Mutating a nanobody against a Brevibacterium PaaI family thioesterase

The target is a PaaI family thioesterase from Brevibacterium, or possibly one domain of it: MIRKYRPVHGGAHVVIAESLASLHSYFISGRPVVGVDLNATHVRAAKDGHVHATATLNHHGRTMINHEVRMTDDEGRLLSIVRITNMVLGAKR

The starting binder is a nanobody (VHH) of 115 residues: EVQLVESGGGLVQAGESLRLSCAASGSISGIKVAGWYRQPPGKQREGVAAINIDGLIIYAESVKGRFAISKANAKNTVYLQMNSLRPEDTAVYYCKVARGGRNYWGQGTQVTVSS

In silico complex, binder last:
């Protein structure tokens, strides 16, 4: 899934990516989630234009959901990669 | 406490539109996510669309481009605009909000799309 954002510094990339991953985790699990792990690599500074965030679902377990979010510029160049693990609250074994 | 009331369901023909409303009673401040789910006849409940406090939106692939979720914070209301309806969209539609680690569900509104 893809969302467009204004140019922002790398710390904002993490906030955007976690929000997108958490919303998708909530959507597919139907339950509240919490972030339990996050890893970010910032490889290019953002310039003018928009930042595009694309979330890919890597794993959808009963209790753990993992996404990779790629942040790209208007030319498709990679700015950041963020991986997020959410835990589904109240999931039964 | 949050109580949710859905409205706007009904019987329509394929290709027509409906707009669902979900009015929340009580304060909706602190609502992190609001969304719409549906339960087709004889099937399990499935997600349709969700919107978070920052306005980030997600759709099920089957409704993308046809349905639009929105909210009016001043009216404590979440909407689902459903365009180009198909018989497969027939279901009971439920509003859902998440606040304080809890989910709150509405009672549901029936949408029936005839061919």
């Amino acid at each position: 899934m893809i969302r467009k954002y204004r140019p922002v510094h790398g710390g904002a990339h993490v906030v955007i990516a976690e929000s997108l991953a958490s919303l998708h985790s909530y959507f597919i699990s139907g339950r509240p989630v919490v972030g339990v792990d996050l890893n970010a690599t910032h490889v290019r500074a953002a310039k003018d234009g928009h930042v595009h965030a694309t979330a890919t679902l890597n794993h959808h377990g009963r209790t753990m959901i993992n996404h990779e979010v790629r942040m790209t510029d208007d030319e498709g160049r990679l700015l950041s990669i963020v991986r997020i693990t959410n835990m589904v609250l109240g999931a039964k074994r | 406490e949050v109580q949710l009331v859905e409205s706007g369901g009904g019987l329509v023909q394929a290709g027509e539109s409906l707009r669902l409303s979900c009015a929340a009673s009580g304060s909706i401040s602190g609502i992190k996510v609001a969304g719409w789910y549906r339960q087709p006849p004889g099937k399990q409940r499935e997600g349709v669309a969700a919107i978070n406090i920052d306005g980030l939106i997600i759709y099920a692939e089957s409704v993308k481009g046809r349905f639009a979720i929105s909210k009016a914070n001043a009216k404590n209301t979440v909407y689902l605009q459903m365009n180009s309806l198909r018989p497969e969209d027939t279901a009971v539609y439920y509003c859902k909000v998440a606040r304080g680690g809890r989910n709150y569900w509405g009672q549901g509104t029936q949408v029936t799309v005839s061919s």

The site centres on a target helix carrying Ser19, Leu20, Leu23, His24, Tyr26 and Phe27, followed by a loop with Gly30 and Pro32. The binder's CDR1 places Val33 against Leu23 and Tyr26. From CDR2, Leu56 and Ile58 lie along the helix and reach the target's N-terminus. From CDR3, Lys96 and Ala98 meet Tyr26, while Lys96 and Asn103 form hydrogen bonds to the Gly30 backbone. Numbering is sequential along each chain and follows no antibody scheme.

All structures and outcomes here are computed predictions, with nothing measured. Each variant is built on, and compared with, the best design so far, called the reference. Mutations are always in the binder.

1. Here Tyr59Phe is predicted to keep binding steady. This CDR2 residue only grazes the target's Phe27, with either ring. The mutation removes a hydroxyl group that appears to contribute little to the interface. The starting design remains the reference.

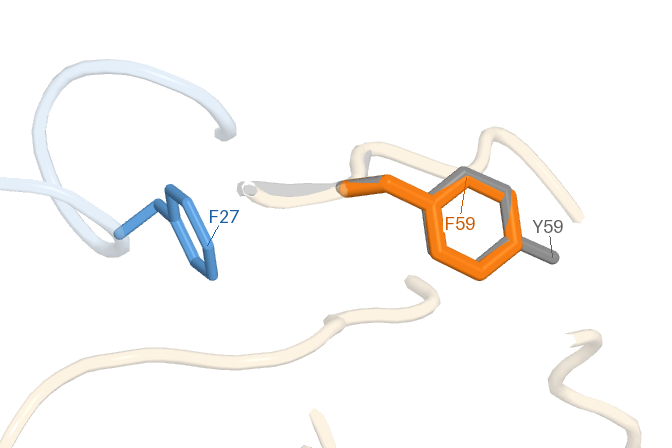
Tyr59Phe near the target's Phe27, with the old side chain in gray, the new one in orange and target residues in blue. Here and below, any dashes link polar atoms that lie close in one sampled model; the text goes by what most predictions agree on, which may be fewer bonds.

2. Val33Ile, Ile58Ala and Lys96Arg, one in each CDR, are together predicted to weaken binding to the target. The variant has no reliable pose, so its contacts cannot be read. Alanine removes most of a side chain that met the target's Met1, Leu23, His24 and Phe27, while isoleucine and arginine add bulk beside Tyr26. Any of these could matter, and none is kept.

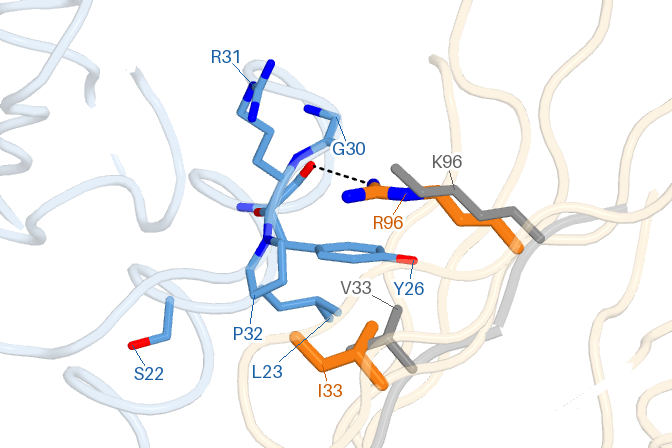
Lys96Arg and Val33Ile with the target's Leu23, Tyr26, Gly30 and neighbouring residues.

3. From what the model says, Val97Ile likely has no effect on binding. Both valine and isoleucine make only glancing contact with the target's Tyr26 from this CDR3 position, so the extra carbon seems to find nothing to press against. The reference is unchanged.

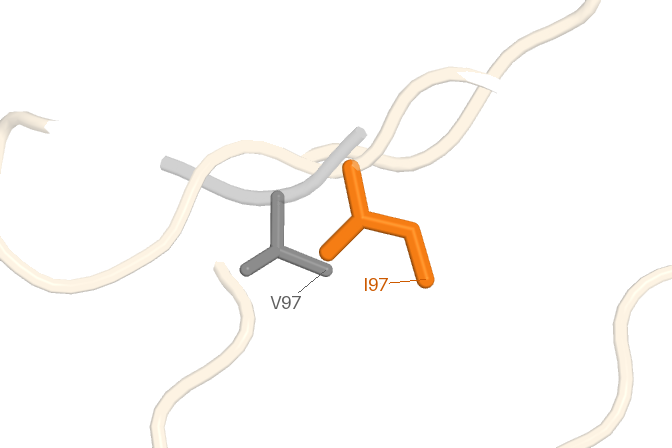
Val97Ile, with no target residue close enough to be drawn.

4. Next is Val33Ile by itself. Predicted outcome: no appreciable change in affinity. Isoleucine rests against the target's Leu23 and Tyr26 just as valine does, and both are hydrophobic and branched at the beta carbon. Valine stays. This also suggests that the loss in variant 2 involves the mutations at 58 or 96.

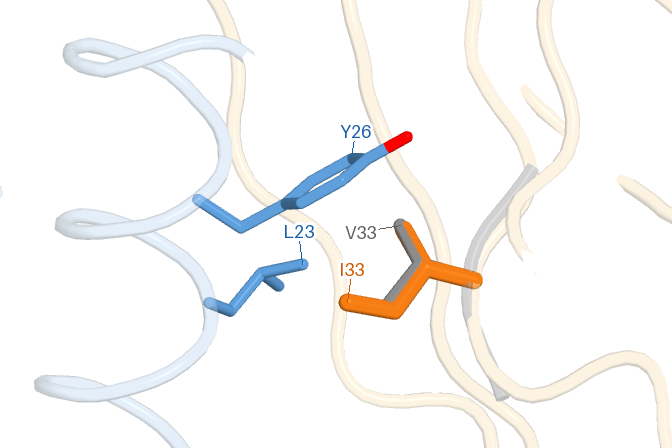
Val33Ile beside the target's Leu23 and Tyr26.

5. Consider Ile58Arg, which is expected to worsen binding. The original isoleucine sits against the target's Met1, Leu23, His24 and Phe27, a largely nonpolar patch, and with arginine no dependable complex emerges. A long, charged side chain probably fits poorly there, since burying a charge costs hydration and this patch has no acidic partner to compensate. The mutation is dropped.

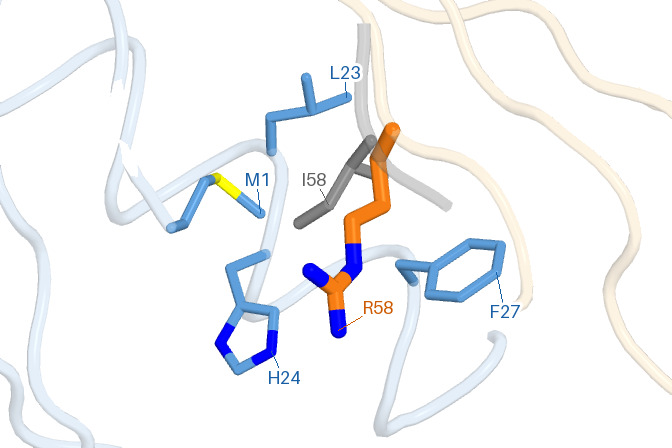
Ile58Arg with the target's Met1, Leu23, His24 and Phe27.

6. Here Leu56Lys lowers predicted binding. The CDR2 leucine covers the target's Arg3, Ser19, Leu20 and Leu23, whereas the lysine variant cannot be placed with confidence. Lysine would bring a positive charge next to two leucines and close to an arginine, so both lost hydrophobic packing and repulsion are plausible causes. Leu56 is retained.

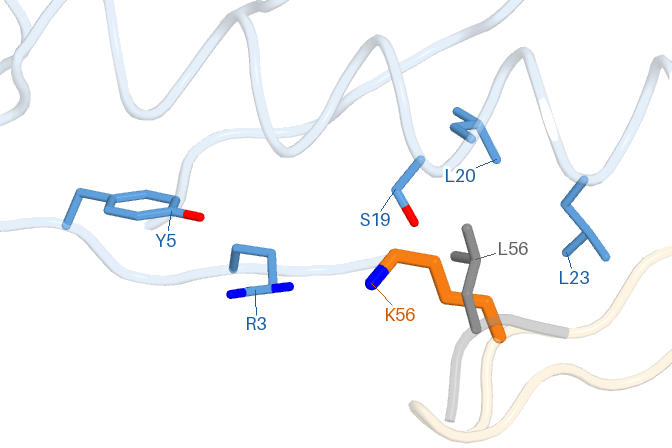
Leu56Lys among the target's Arg3, Tyr5, Ser19, Leu20 and Leu23.

7. Val33Asn, Ile58Pro and Gly101Asn, spread across the three CDRs, are predicted to weaken binding as a set. The pose becomes uncertain. Asparagine puts a polar amide where Val33 met the target's Leu23 and Tyr26, and proline constrains the backbone at 58 and removes its amide hydrogen. Gly101 had only brushed the target's Pro32. The effects cannot be separated, and all three mutations are discarded.

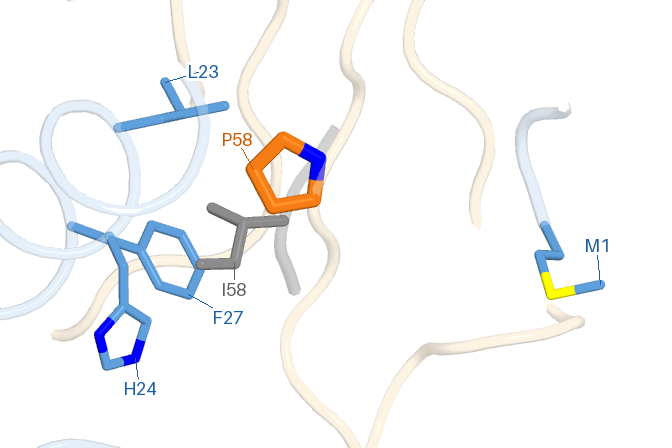
Ile58Pro with the target's Met1, Leu23, His24 and Phe27.

8. According to the model, Ile57Met likely leaves binding about the same. Although position 57 lies between two well-engaged CDR2 residues, it has only faint contact with the target's Arg3 and Leu23, before and after. Sequence neighbours in an extended chain often point in opposite directions, which may explain this tolerance. The reference keeps Ile57.

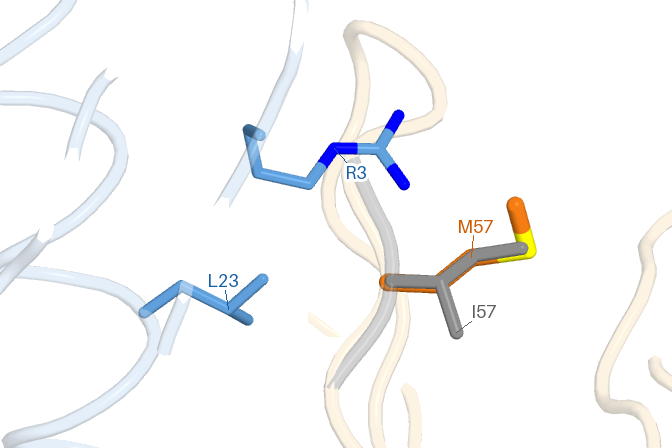
Ile57Met near the target's Arg3 and Leu23.

9. Now Val33Trp. Predicted outcome: loss of affinity. Valine's fit against the target's Leu23 and Tyr26 gives way to a complex that the model cannot settle. Tryptophan is also hydrophobic, so size and shape are the likelier problem: a space that accepts isoleucine may have no room for an indole ring. Valine stays.

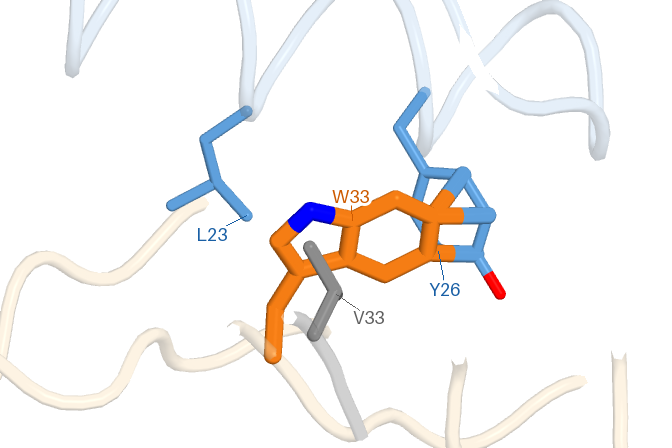
Val33Trp beside the target's Leu23 and Tyr26.

10. Consider Val97Thr, which in the prediction tends to leave binding alone. Threonine has nearly the shape of valine, with a hydroxyl replacing one methyl, and it skims the target's Tyr26 just as lightly. Together with variant 3, this suggests that the interface is insensitive to modest changes of size or polarity at 97. The mutation is not adopted.

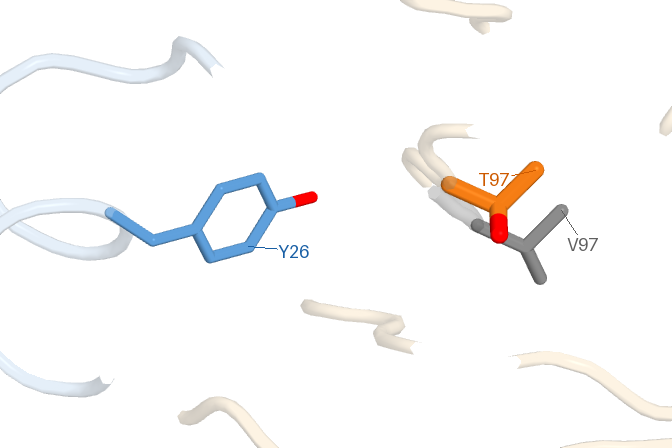
Val97Thr near the target's Tyr26.

11. Here Ile58Asn lowers modelled binding. No trustworthy pose replaces the one in which isoleucine meets the target's Met1, Leu23, His24 and Phe27. Asparagine is uncharged and of similar size to isoleucine, so the trouble at this position seems to extend beyond arginine's charge and length to polar groups more generally. Ile58 stays.

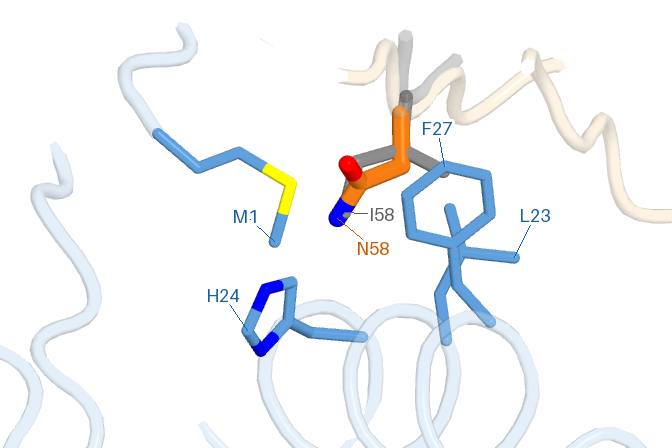
Ile58Asn with the target's Met1, Leu23, His24 and Phe27.

12. In CDR3, Asn103Val is predicted to leave binding to the target much as it is. Asparagine forms a hydrogen bond to the backbone of the target's Gly30 and lies against Pro32. Valine loses that bond, keeps Pro32 and adds contact with Arg31. The new packing may roughly repay the lost hydrogen bond. The reference keeps asparagine.

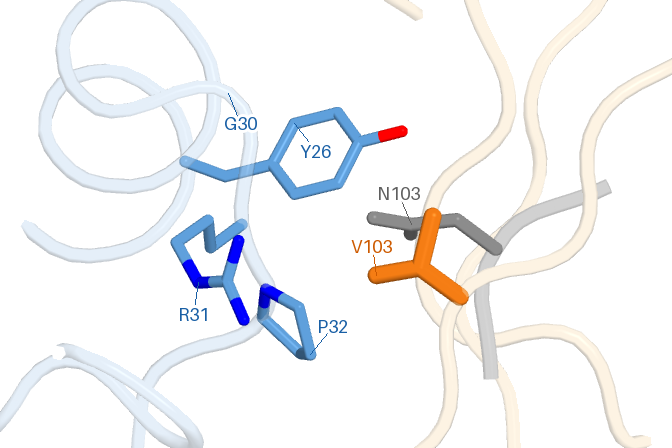
Asn103Val with the target's Tyr26, Gly30, Arg31 and Pro32.

13. From what the model says, Ile58Gly likely diminishes binding. Glycine leaves no side chain to meet the target's Met1, Leu23, His24 and Phe27, and the binder's placement becomes unreliable. No polar side chain is introduced this time, so the position appears to need some nonpolar bulk, although added backbone flexibility could also contribute. The starting design is still the reference.

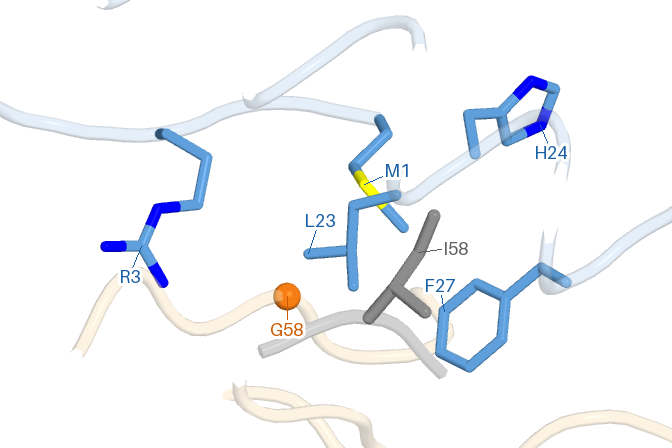
Ile58Gly with the target's Met1, Arg3, Leu23, His24 and Phe27.

14. Next come Val33Leu, Gly55Tyr and Tyr59Val together. Predicted outcome: loss of affinity. There is no credible pose to inspect. Leucine shifts the branch point of the side chain facing the target's Leu23 and Tyr26. Tyrosine adds a ring where Gly55 just reached the target's Arg3, and valine removes a ring that lay at the edge of Phe27. No single mutation can be blamed, and none is carried forward.

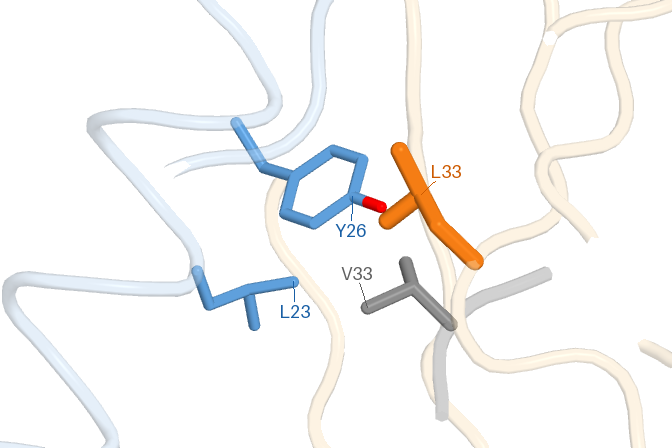
Val33Leu beside the target's Leu23 and Tyr26.

15. Consider Ile58Val, which is expected to improve binding. Valine is one carbon smaller, yet keeps the contacts with the target's Met1, Leu23, His24 and Phe27. Around it, the binder's Ala50 now meets Phe27 and its Asn52 meets Leu23, while Leu56 loses Leu23 and Lys96 loses its packing against Tyr26. Unlike arginine, asparagine or glycine, valine preserves a branched hydrophobic group, and its smaller size may let CDR2 settle more snugly on the helix. This variant becomes the reference.

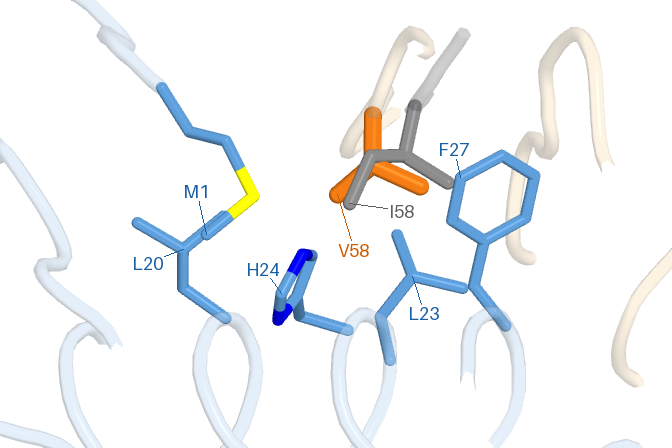
Ile58Val with the target's Met1, Leu20, Leu23, His24 and Phe27.

16. Here Asp54Leu raises predicted binding. The CDR2 aspartate has no consistent contact with the target, and leucine only brushes the target's Ser19. Elsewhere, the binder's Lys96 regains its packing against Tyr26. The contacts at 54 do little to explain the gain, though removing a charge beside a hydrophobic interface may help. The new reference carries Leu54 and Val58.

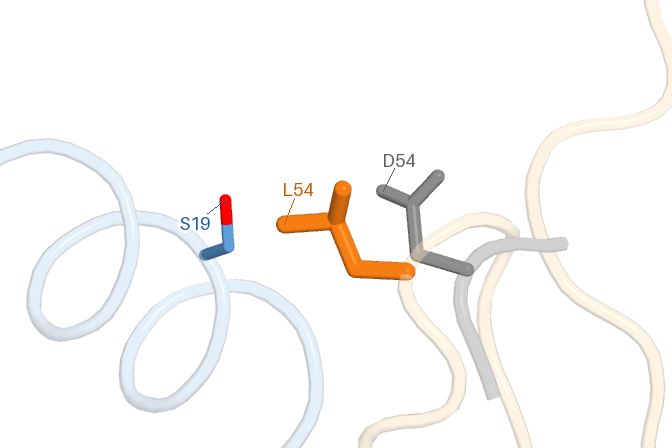
Asp54Leu near the target's Ser19.

17. In CDR1 of this new reference, Val33Ile is predicted to leave binding essentially as it is. Isoleucine again keeps the contacts with the target's Leu23 and Tyr26. The binder's Lys96 gains a hydrogen bond to Tyr26, while its Leu56 loses contact with Arg3, and these shifts may offset each other. The reference keeps Val33.

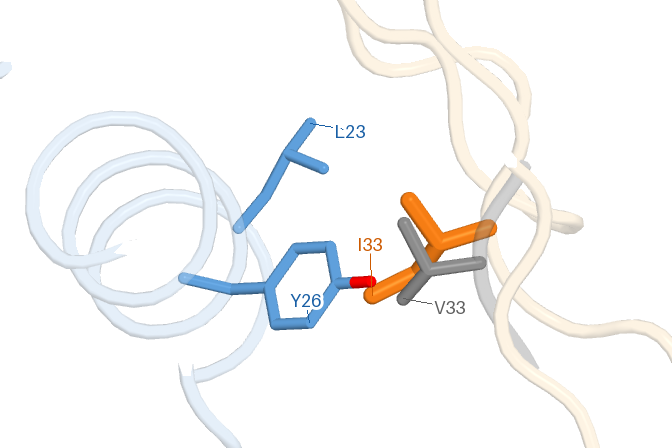
Val33Ile with the target's Leu23 and Tyr26.

18. According to the model, Gly101Leu likely has little effect on binding. Glycine at this CDR3 position scarcely reaches the target's Pro32, whereas leucine extends to Leu89 on a target strand. Two leucines are chemically well matched, but a new contact need not bring a net gain, perhaps because the loop gives up glycine's freedom of conformation. The reference is unchanged.

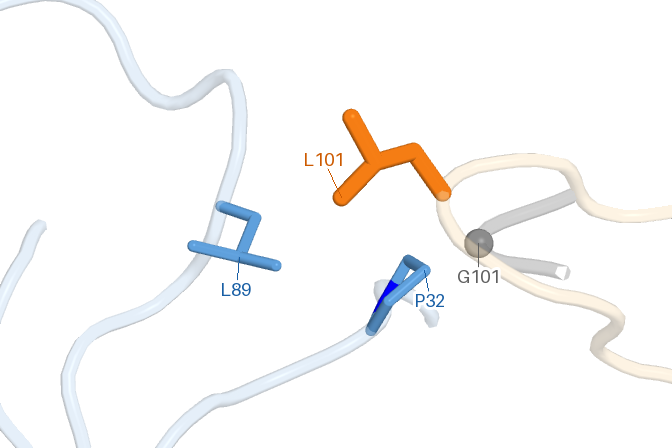
Gly101Leu with the target's Pro32 and Leu89.

19. Now Val33Ile, Ala98Leu and Gly101Leu together. Predicted outcome: a large gain of affinity. Ile33 keeps the target's Leu23 and Tyr26. Where Ala98 met only Tyr26, Leu98 spans Tyr26 and Pro32, and Leu101 now rests against Pro32 too. The binder's Leu56 loses contact with Arg3. The two new leucines plausibly form a hydrophobic cover over the tyrosine and proline rings. Val33Ile and Gly101Leu each change little alone on this reference, which points toward Leu98 or cooperation among the three, but Ala98Leu is never tested singly. All three are carried forward.

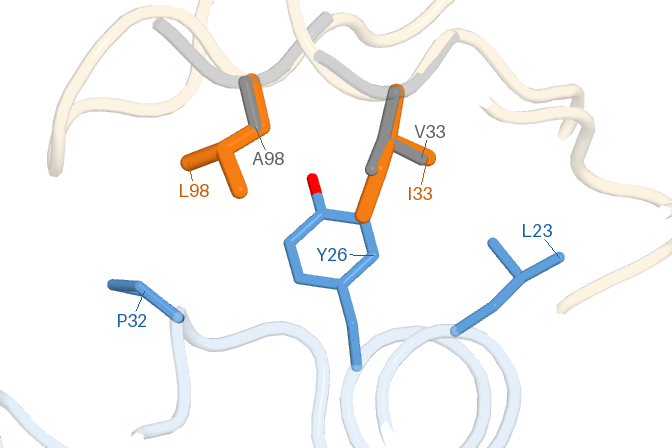
Val33Ile and Ala98Leu with the target's Leu23, Tyr26 and Pro32.

Variant 19 is the best design overall, with a confidently modelled interface and far better predicted binding than the start. It carries Val33Ile, Asp54Leu, Ile58Val, Ala98Leu and Gly101Leu.

Final sequence: EVQLVESGGGLVQAGESLRLSCAASGSISGIKIAGWYRQPPGKQREGVAAINILGLIVYAESVKGRFAISKANAKNTVYLQMNSLRPEDTAVYYCKVLRGLRNYWGQGTQVTVSS

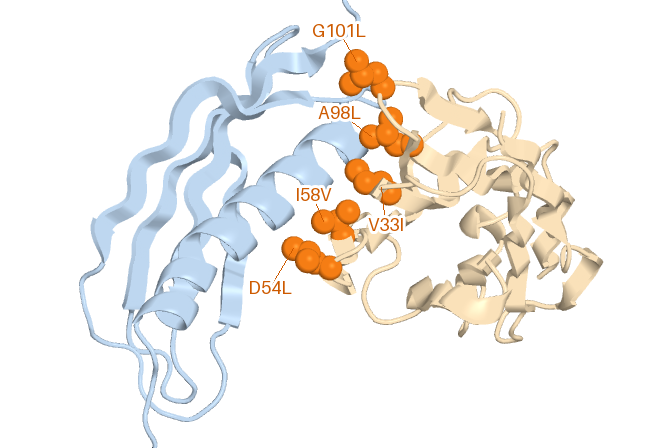
The whole final complex, with the target in pale blue, the binder in pale orange and side chains that differ from the start as orange spheres.

On this target, the predictions favor compact hydrophobic side chains along the helix. At binder position 58, facing the target's Leu23, His24 and Phe27, valine does best, ahead of isoleucine, with the binder's Ala50 and Asn52 supplying nearby contacts. Position 33 takes valine or isoleucine against Leu23 and Tyr26. Leucine suits position 56, over Ser19 and Leu20, and is preferred to aspartate at 54, for reasons that remain unclear.

Where the target's helix gives way to its loop, the predictions favor leucines at binder positions 98 and 101, in combination with Ile33, covering Tyr26 and Pro32. The binder's Lys96 and Asn103 both lie against Tyr26 and form hydrogen bonds to the Gly30 backbone, and Asn103 also bonds to Tyr26, although valine is tolerated at 103 in the starting design. Conservative mutations at the marginal positions 57, 59 and 97 make little predicted difference. The choices to avoid, by these predictions, are tryptophan at 33, lysine at 56, and a charged, polar or absent side chain at 58.